# Reading a Nanobody Interface Around One Tryptophan

A single tryptophan stands out on the surface this binder covers. It is broad, flat and mostly nonpolar, and it sits on a helix among acidic residues. A good binder has to cover the tryptophan and also answer the charges around it.

The target is a bacterial four-helix bundle protein, and the binder is a nanobody.

Target sequence: MLEKTMTPFQNRLKKLMHQFVKYTYKVSKQFPKEELYSSVSQARRAALSVVLNYVEGYCRRRFKVKLNFYEIAYGSLGETRYLYYFALDEGWITKEGYTEAVKLADEIGAMLWSEIESVEDKADREK

Starting binder sequence: QVQLVESGGGLVQAGGSLRLSCAASGRTDGINAMGWFRQAPGKERDIVAAIFWHGDRTYYADSVKGRFTISRDNAKNTVYLQMNSLKPEDTAVYYCNAMLGGGGFLRRFSSWGQGTQVTVSS

In silico complex, binder last:
């Protein structure tokens, strides 16, 4: 789609988000069967929302619009992070599984923070 | 509100080391992450390293992994960036910033300070 024009940093960020989605789909299989249409669905939607909102923001031309989508992506990352904590607290996943998820989320969060600050600088310069 | 002051920059030869400090004052109990960014002339500010209060997790940009270390001292409300094996391409103004708030609504601190200049000569 737009990978030809992405910087190496942006491409790596998108790949990490993709990895996070795949990990969430894998790990949510460990949730109780009765949670298929509740916690499993919510976790998968939240994780997918991270990369989908990032891609939406990347595709938009106006910096203020980009920023809005990137901040939604950041919020979705936080939502997914909470769902992993909840799954750990319920005993649905192991501490090791939780720790791996948070490690990915922190790396994604740091890179998305950098993108948000860069876009905000550009938006401020354009009014 | 939070005030962030960068210090520790200077001129150093390639291969040398510097330690940057970011002193936080004011309402610091709302900080959930702090990060170092750098901006070379004509470039955007890019993240260099970050440290997250929960889990004591760190992030490093690929260009600095193995050479830079971020750490914090809660007693002094200070975050450090130890920069070893410096290269000319590390030349930039270095800024710190913070994320405030909780949950999924981390808010960046809205203004940047003056930064601290790091110049690495070959």

Numbers simply count along each chain as shown, not by an antibody numbering scheme. Every structure and every effect on binding described here is computed, a reasonable guess from a prediction model rather than a measurement.

The tryptophan is the target's W113. In the starting model, the binder's F37, N97 and M99 pack against it. Nearby, the binder's R108 forms salt bridges with the target's E117 and E120. At the other side of the site, the binder's F52, R57 and Y59 lie along a helix containing the target's D106 and A110. R57 pairs with D106 but also sits close to the target's R81, which has the same charge.

## L106M with R108N

What happens when two CDR3 residues change together, L106 to methionine and R108 to asparagine?

This mutant scores below the starting design, which stays the best design so far. M106 still packs on the target's Y74 and adds I116. N108, however, has no steady contact, so the salt bridges to the target's E117 and E120 are gone. A likely reason is that asparagine carries no charge to offer those two acids. The binder's E44 also changes partners, gaining a salt bridge with the target's K122 and losing one with R125.

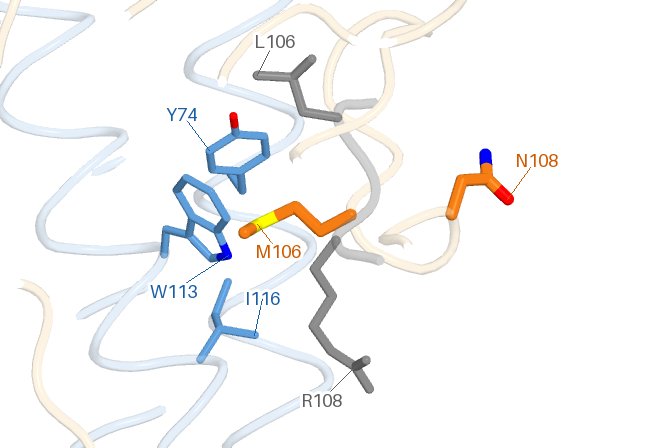
Close-up of L106M and R108N near the target's Y74, W113 and I116, with the old side chains in gray, the new ones in orange and the target's residues in blue. Throughout, dashed lines are the polar contacts of just the one model drawn; a bond that most other predictions lack is treated as absent in the text.

## F52Y with Y59E

In CDR2, F52 packs on the target's D106 and A110, while Y59 packs on E107, A110 and M111. Can they become tyrosine and glutamate?

The pair is predicted to be strongly damaging, and the starting design remains the best. The model no longer places the binder with any confidence, so there are no new contacts to read. Y59E probably hurts because it swaps an aromatic ring for a negative charge beside the target's own E107. What F52Y contributes cannot be separated out.

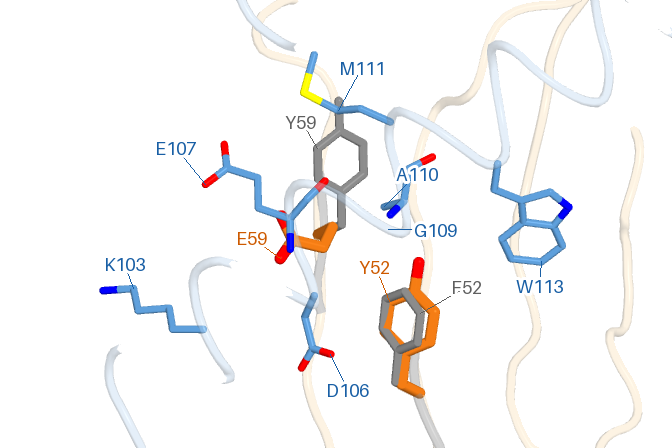
Close-up of F52Y and Y59E laid onto the earlier design's pose, with the target's K103, D106, E107, G109, A110, M111 and W113.

## F52W with M99L

What if F52 becomes tryptophan instead, while M99 in CDR3 becomes leucine?

This mutant scores above the starting design and becomes the best design so far. W52 keeps the packing on the target's D106 and A110. L99 holds on to W113 but gives up Y74, and the binder's R57 loses its packing on V102. The contact list therefore does not grow. One possible explanation is that the larger ring of tryptophan covers more nonpolar surface, though the two mutations were not tested apart.

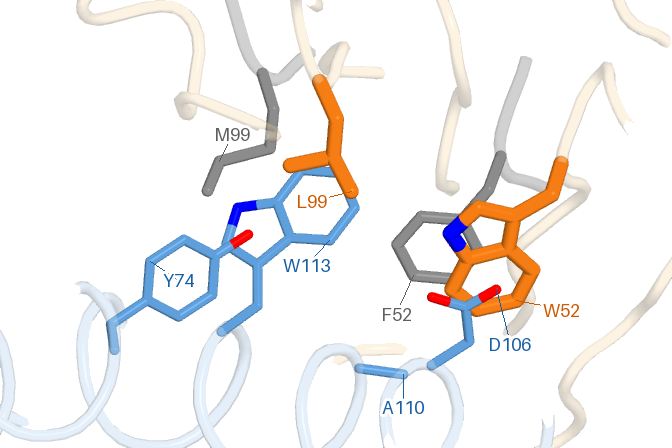
Close-up of F52W and M99L with the target's Y74, D106, A110 and W113.

## N32E with A33I

Neither N32 nor A33, both in CDR1, has a steady contact with the target. Are they free to become glutamate and isoleucine?

Apparently not together: the mutant scores far below the best design so far, which is kept. The predicted complex is no longer reliable. Since neither original residue was holding the target, lost contacts do not explain the drop. The added charge and the added bulk are both possible causes, and nothing here separates them.

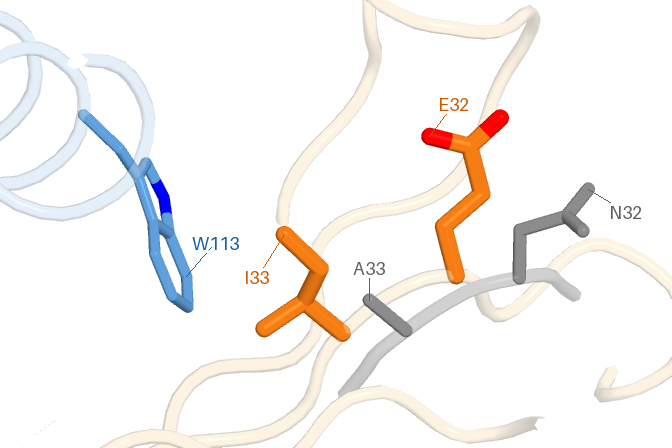
Close-up of N32E and A33I with the target's W113.

## R57N with F105T

R57 has a salt bridge with the target's D106, packs on K103 and sits near the like-charged R81. In CDR3, F105 packs on the target's G78. What if they become asparagine and threonine?

The pair is predicted to be tolerated, scoring about level with the best design so far, which does not change. N57 replaces the salt bridge with a hydrogen bond to D106, and T105 makes no steady contact. Asparagine may balance its losses by removing a positive charge from the neighborhood of R81.

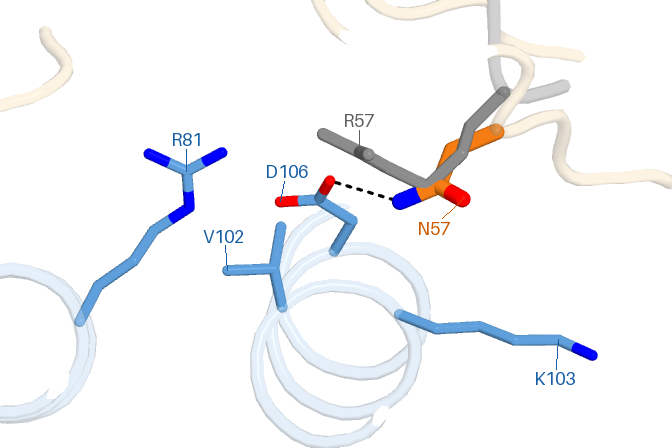
Close-up of R57N with the target's R81, V102, K103 and D106.

## G35V with R57L

Could position 57 be nonpolar instead? Here R57 becomes leucine, and G35 in CDR1, which lightly touches the target's W113, becomes valine.

This mutant falls far below the best design so far, which is retained, and its binding pose cannot be trusted. Leucine can form neither a salt bridge nor a side-chain hydrogen bond with the target's D106, a plausible part of the problem. G35V adds bulk near W113 and may share the blame.

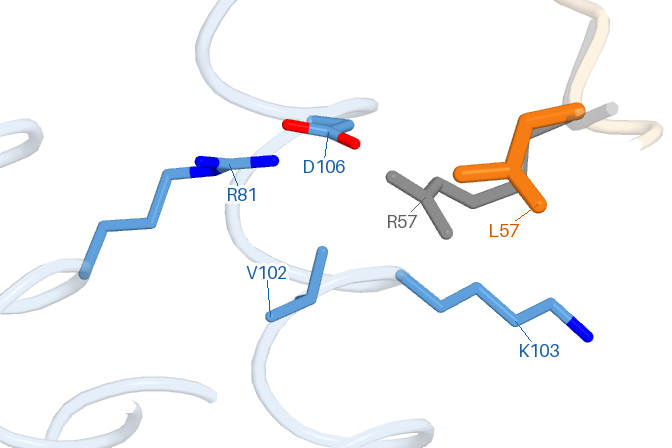
Close-up of R57L laid onto the earlier design's pose, with the target's R81, V102, K103 and D106.

## G35R with L106Y

What if G35 becomes arginine, while L106, which only grazes the target's Y74, R81 and D106, becomes tyrosine?

The prediction is heavily damaging, so the best design so far stands. No dependable interface comes out of the model. Glycine has no side chain, so arginine puts a long, charged group where there was almost nothing, close to W113. That may be hard to accommodate, but L106Y changed at the same time.

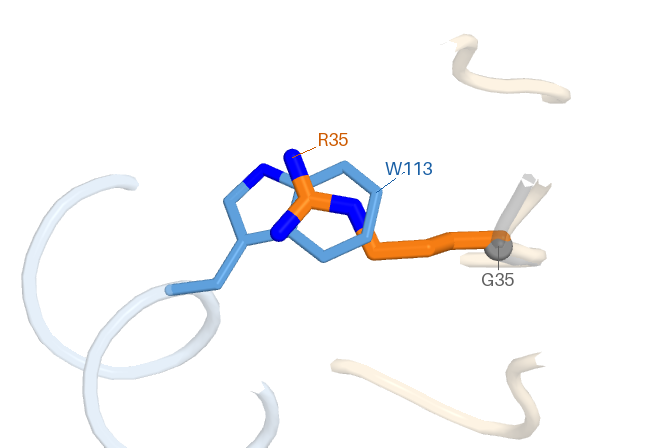
Close-up of G35R laid onto the earlier design's pose, with the target's W113.

## W52Y with L106G

Can W52 shrink to tyrosine if L106 is also trimmed to glycine?

The mutant scores far below the best design so far, which is not replaced. This time the interface can still be read. Y52 packs on the target's D106 and hydrogen-bonds to the backbone of D106 and A110, but it no longer packs on A110. G106 has no steady contact. Elsewhere, the binder's R45 loses a backbone hydrogen bond to D121, and E44 loses its salt bridge with R125. Tyrosine's smaller, more polar ring may cover A110 less well, yet these contacts do not fully account for so large a drop.

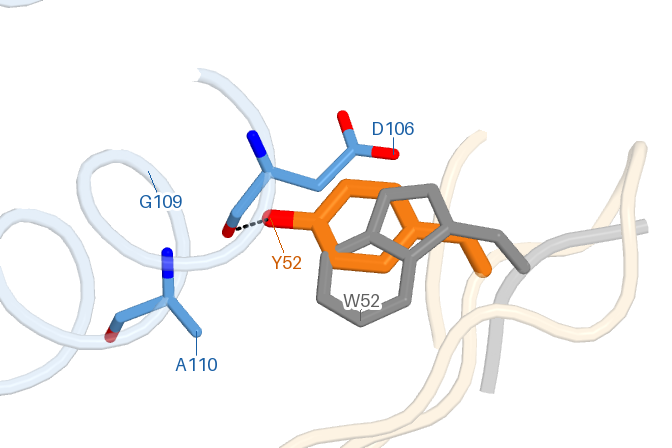
Close-up of W52Y with the target's D106, G109 and A110.

## Y59N with N97D and F105Y

Three mutations arrive together: Y59 becomes asparagine, N97, which packs on the target's W113, becomes aspartate, and F105 becomes tyrosine. Does the interface hold?

It does not, according to the model: the score is far lower, the pose is uncertain, and the best design so far is unchanged. Y59N removes the aromatic ring that packed on the target's E107, A110 and M111, which probably matters. With three changes at once, the share of each stays unknown.

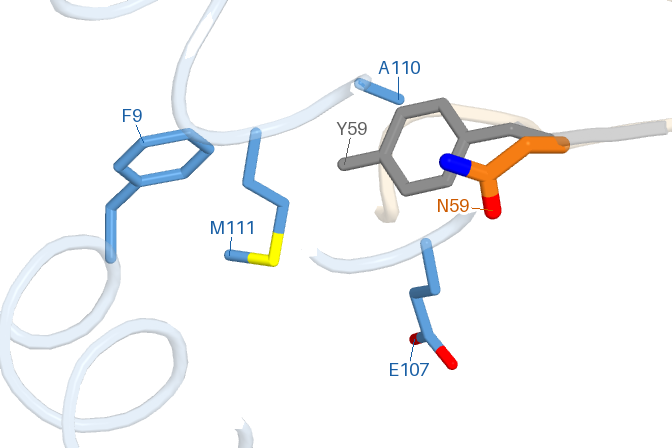
Close-up of Y59N laid onto the earlier design's pose, with the target's F9, E107, A110 and M111.

## W52N with R57H and F105M

What if CDR2 changes at two contact positions, W52 to asparagine and R57 to histidine, while F105 becomes methionine?

The combination is predicted to be severely damaging, and the best design so far carries on. The model cannot settle on an interface. W52N replaces a large aromatic surface with a small polar group, a likely weakness against the target's A110. R57H and F105M cannot be judged on their own.

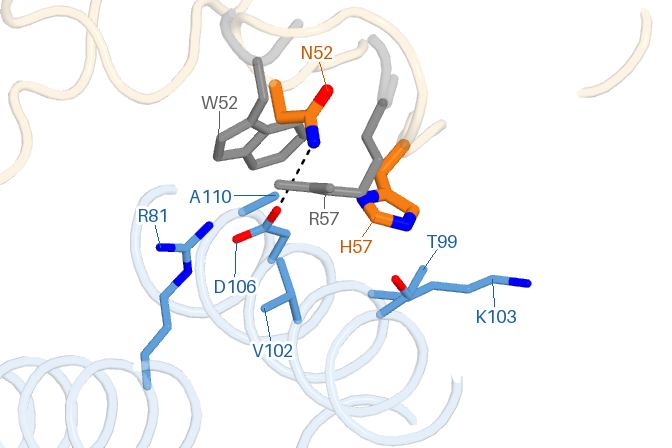
Close-up of W52N and R57H with the target's R81, T99, V102, K103, D106 and A110.

## R57N with G104E and L106G

R57N returns with new partners: G104, which lightly touches the target's G78, R81 and Y82, becomes glutamate, and L106 becomes glycine. Does the company matter?

This mutant is predicted to be advantageous and becomes the best design so far. N57 packs on the target's D106 and hydrogen-bonds to it, while E104 and G106 make no steady contact. The binder also shifts: A33 now packs on the target's W113, F37 on S114 and I47 on F9, while E44 loses S118, K122 and R125. Easing the like charge near R81 may help, but R57N came out level in its earlier pairing, so the gain belongs to the combination.

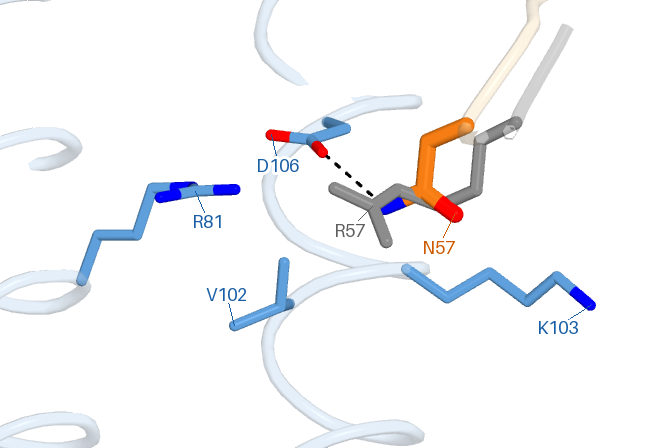
Close-up of R57N with the target's R81, V102, K103 and D106.

## N57Y with N97F and S110H

Would larger rings do more? N57 becomes tyrosine, N97 becomes phenylalanine, and S110, which hydrogen-bonds to the target's E117, becomes histidine.

The mutant scores far below the best design so far, which keeps its place, and the modelled interface is not dependable. All three replacements are bulkier than the small polar residues they displace, so crowding is a reasonable suspicion. Which one does the harm is not known.

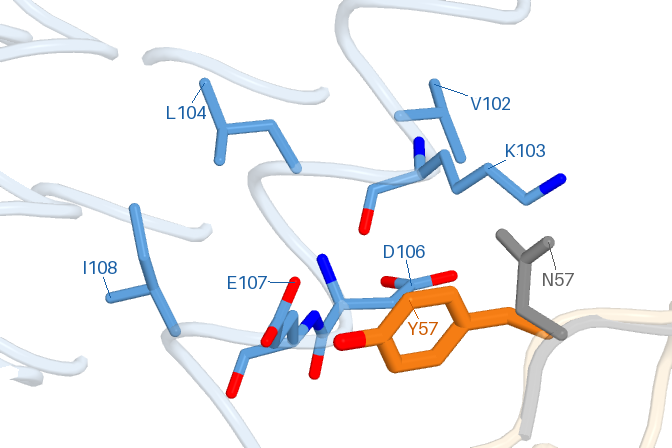
Close-up of N57Y laid onto the earlier design's pose, with the target's V102, K103, L104, D106, E107 and I108.

## A33P with G35R

A33 now packs on the target's W113, and G35 lies beside it. Can they become proline and arginine?

The pair is predicted to be very damaging, leaving the best design so far in place without a trustworthy pose for the mutant. Proline is rigid and may disturb the CDR1 backbone, while arginine brings bulk and charge near W113. Either could be responsible.

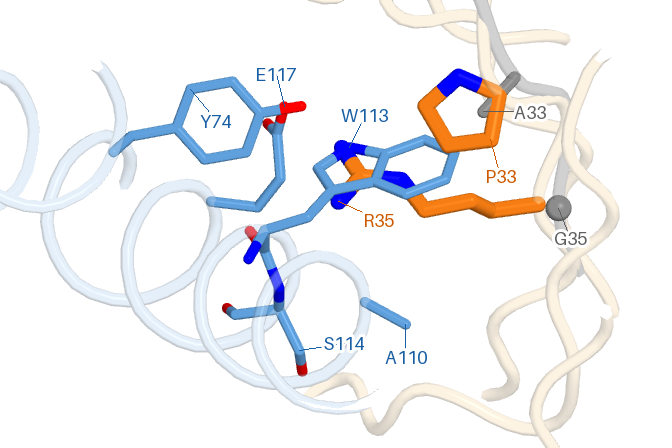
Close-up of A33P and G35R laid onto the earlier design's pose, with the target's Y74, A110, W113, S114 and E117.

## Y59H with R107N

Is another ring enough at position 59? Y59 becomes histidine, and R107 in CDR3, which has no steady target contact, becomes asparagine.

The score drops far below that of the best design so far, which is kept. H59 still packs on the target's E107 and A110 but loses M111. The pose shifts, and W52 loses its hydrogen bond to the backbone of D106. Histidine's smaller, more polar ring may suit M111 poorly, though R107N could also contribute.

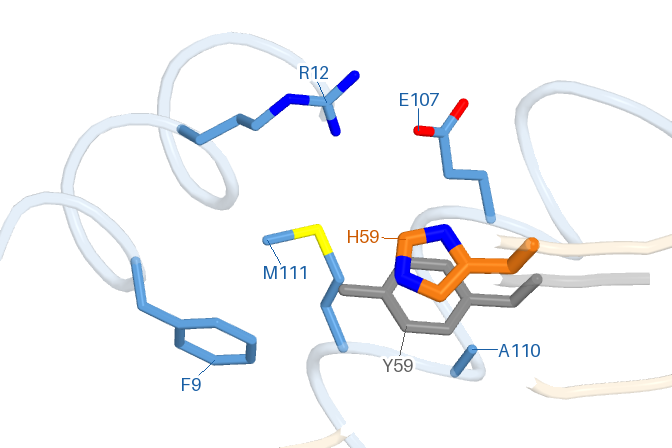
Close-up of Y59H with the target's F9, R12, E107, A110 and M111.

## W53N with L100Y

Finally, consider two residues without steady target contacts: W53 in CDR2 becomes asparagine and L100 in CDR3 becomes tyrosine. Can they matter at all?

They are predicted to be advantageous together, and this mutant becomes the best design so far. Neither new residue gains a steady contact. Instead, the neighboring H54 now packs on the target's R81 and hydrogen-bonds to both R81 and D106, while W112 loses a hydrogen bond to E117. The benefit may be indirect, through H54, but the two mutations are not separated.

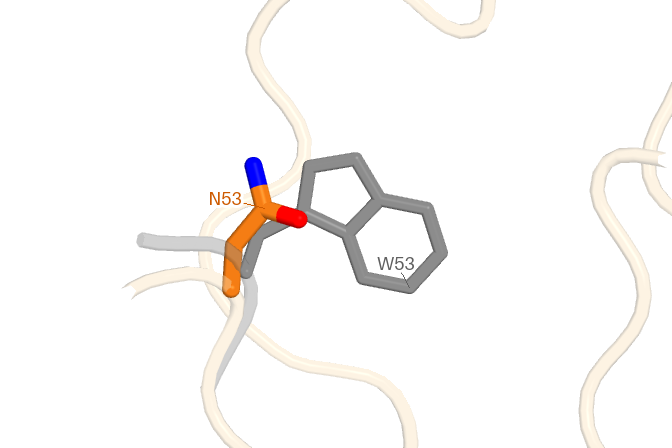
Close-up of W53N, where no target residue is close enough to be drawn.

## The best design overall

The last mutant is the best of all, and it is predicted to be far better than the start. It carries F52W, W53N, R57N, M99L, L100Y, G104E and L106G.

Final binder sequence: QVQLVESGGGLVQAGGSLRLSCAASGRTDGINAMGWFRQAPGKERDIVAAIWNHGDNTYYADSVKGRFTISRDNAKNTVYLQMNSLKPEDTAVYYCNALYGGGEFGRRFSSWGQGTQVTVSS

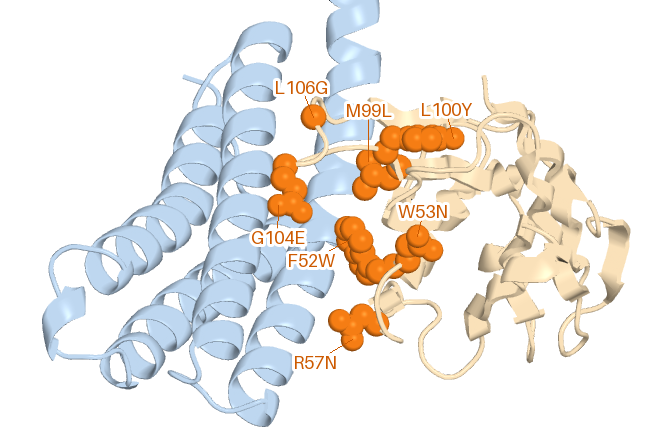
The whole final complex, with the target in pale blue, the binder in pale orange and the side chains that differ from the start as orange spheres.

## What this target wants from a binder

The predictions favor a nonpolar cover over the target's W113. In the final model, A33, F37, N97 and L99 provide it. Position 35 is best left as glycine, since every mutant with valine or arginine there fell far behind, though always with another change. A33 and N97 also had no successful replacement.

Along the helix with D106 and A110, the predictions favor a large aromatic at position 52, with tryptophan the best seen. Tyrosine and asparagine appeared there only in failing combinations. Position 59 favors tyrosine, whose ring packs on E107, A110 and M111; glutamate, asparagine and histidine all came with large losses.

Position 57 favors a small polar residue that can hydrogen-bond to D106 without adding positive charge near R81. Asparagine was tolerated once and part of an improvement once, whereas leucine, histidine and tyrosine appeared only in poor mutants.

Near the acidic E71, E117 and E120, an arginine at position 108 is favored: it pairs with all three in the final model, and its one replacement scored worse, alongside L106M.

What to avoid, then, is negative charge beside E107, bulk next to W113 at position 35, and small polar groups where A110 needs covering. Residues that touch nothing still deserve care: changes at positions 53 and 100 came with an improvement, while changes at 32 and 33 came with a collapse.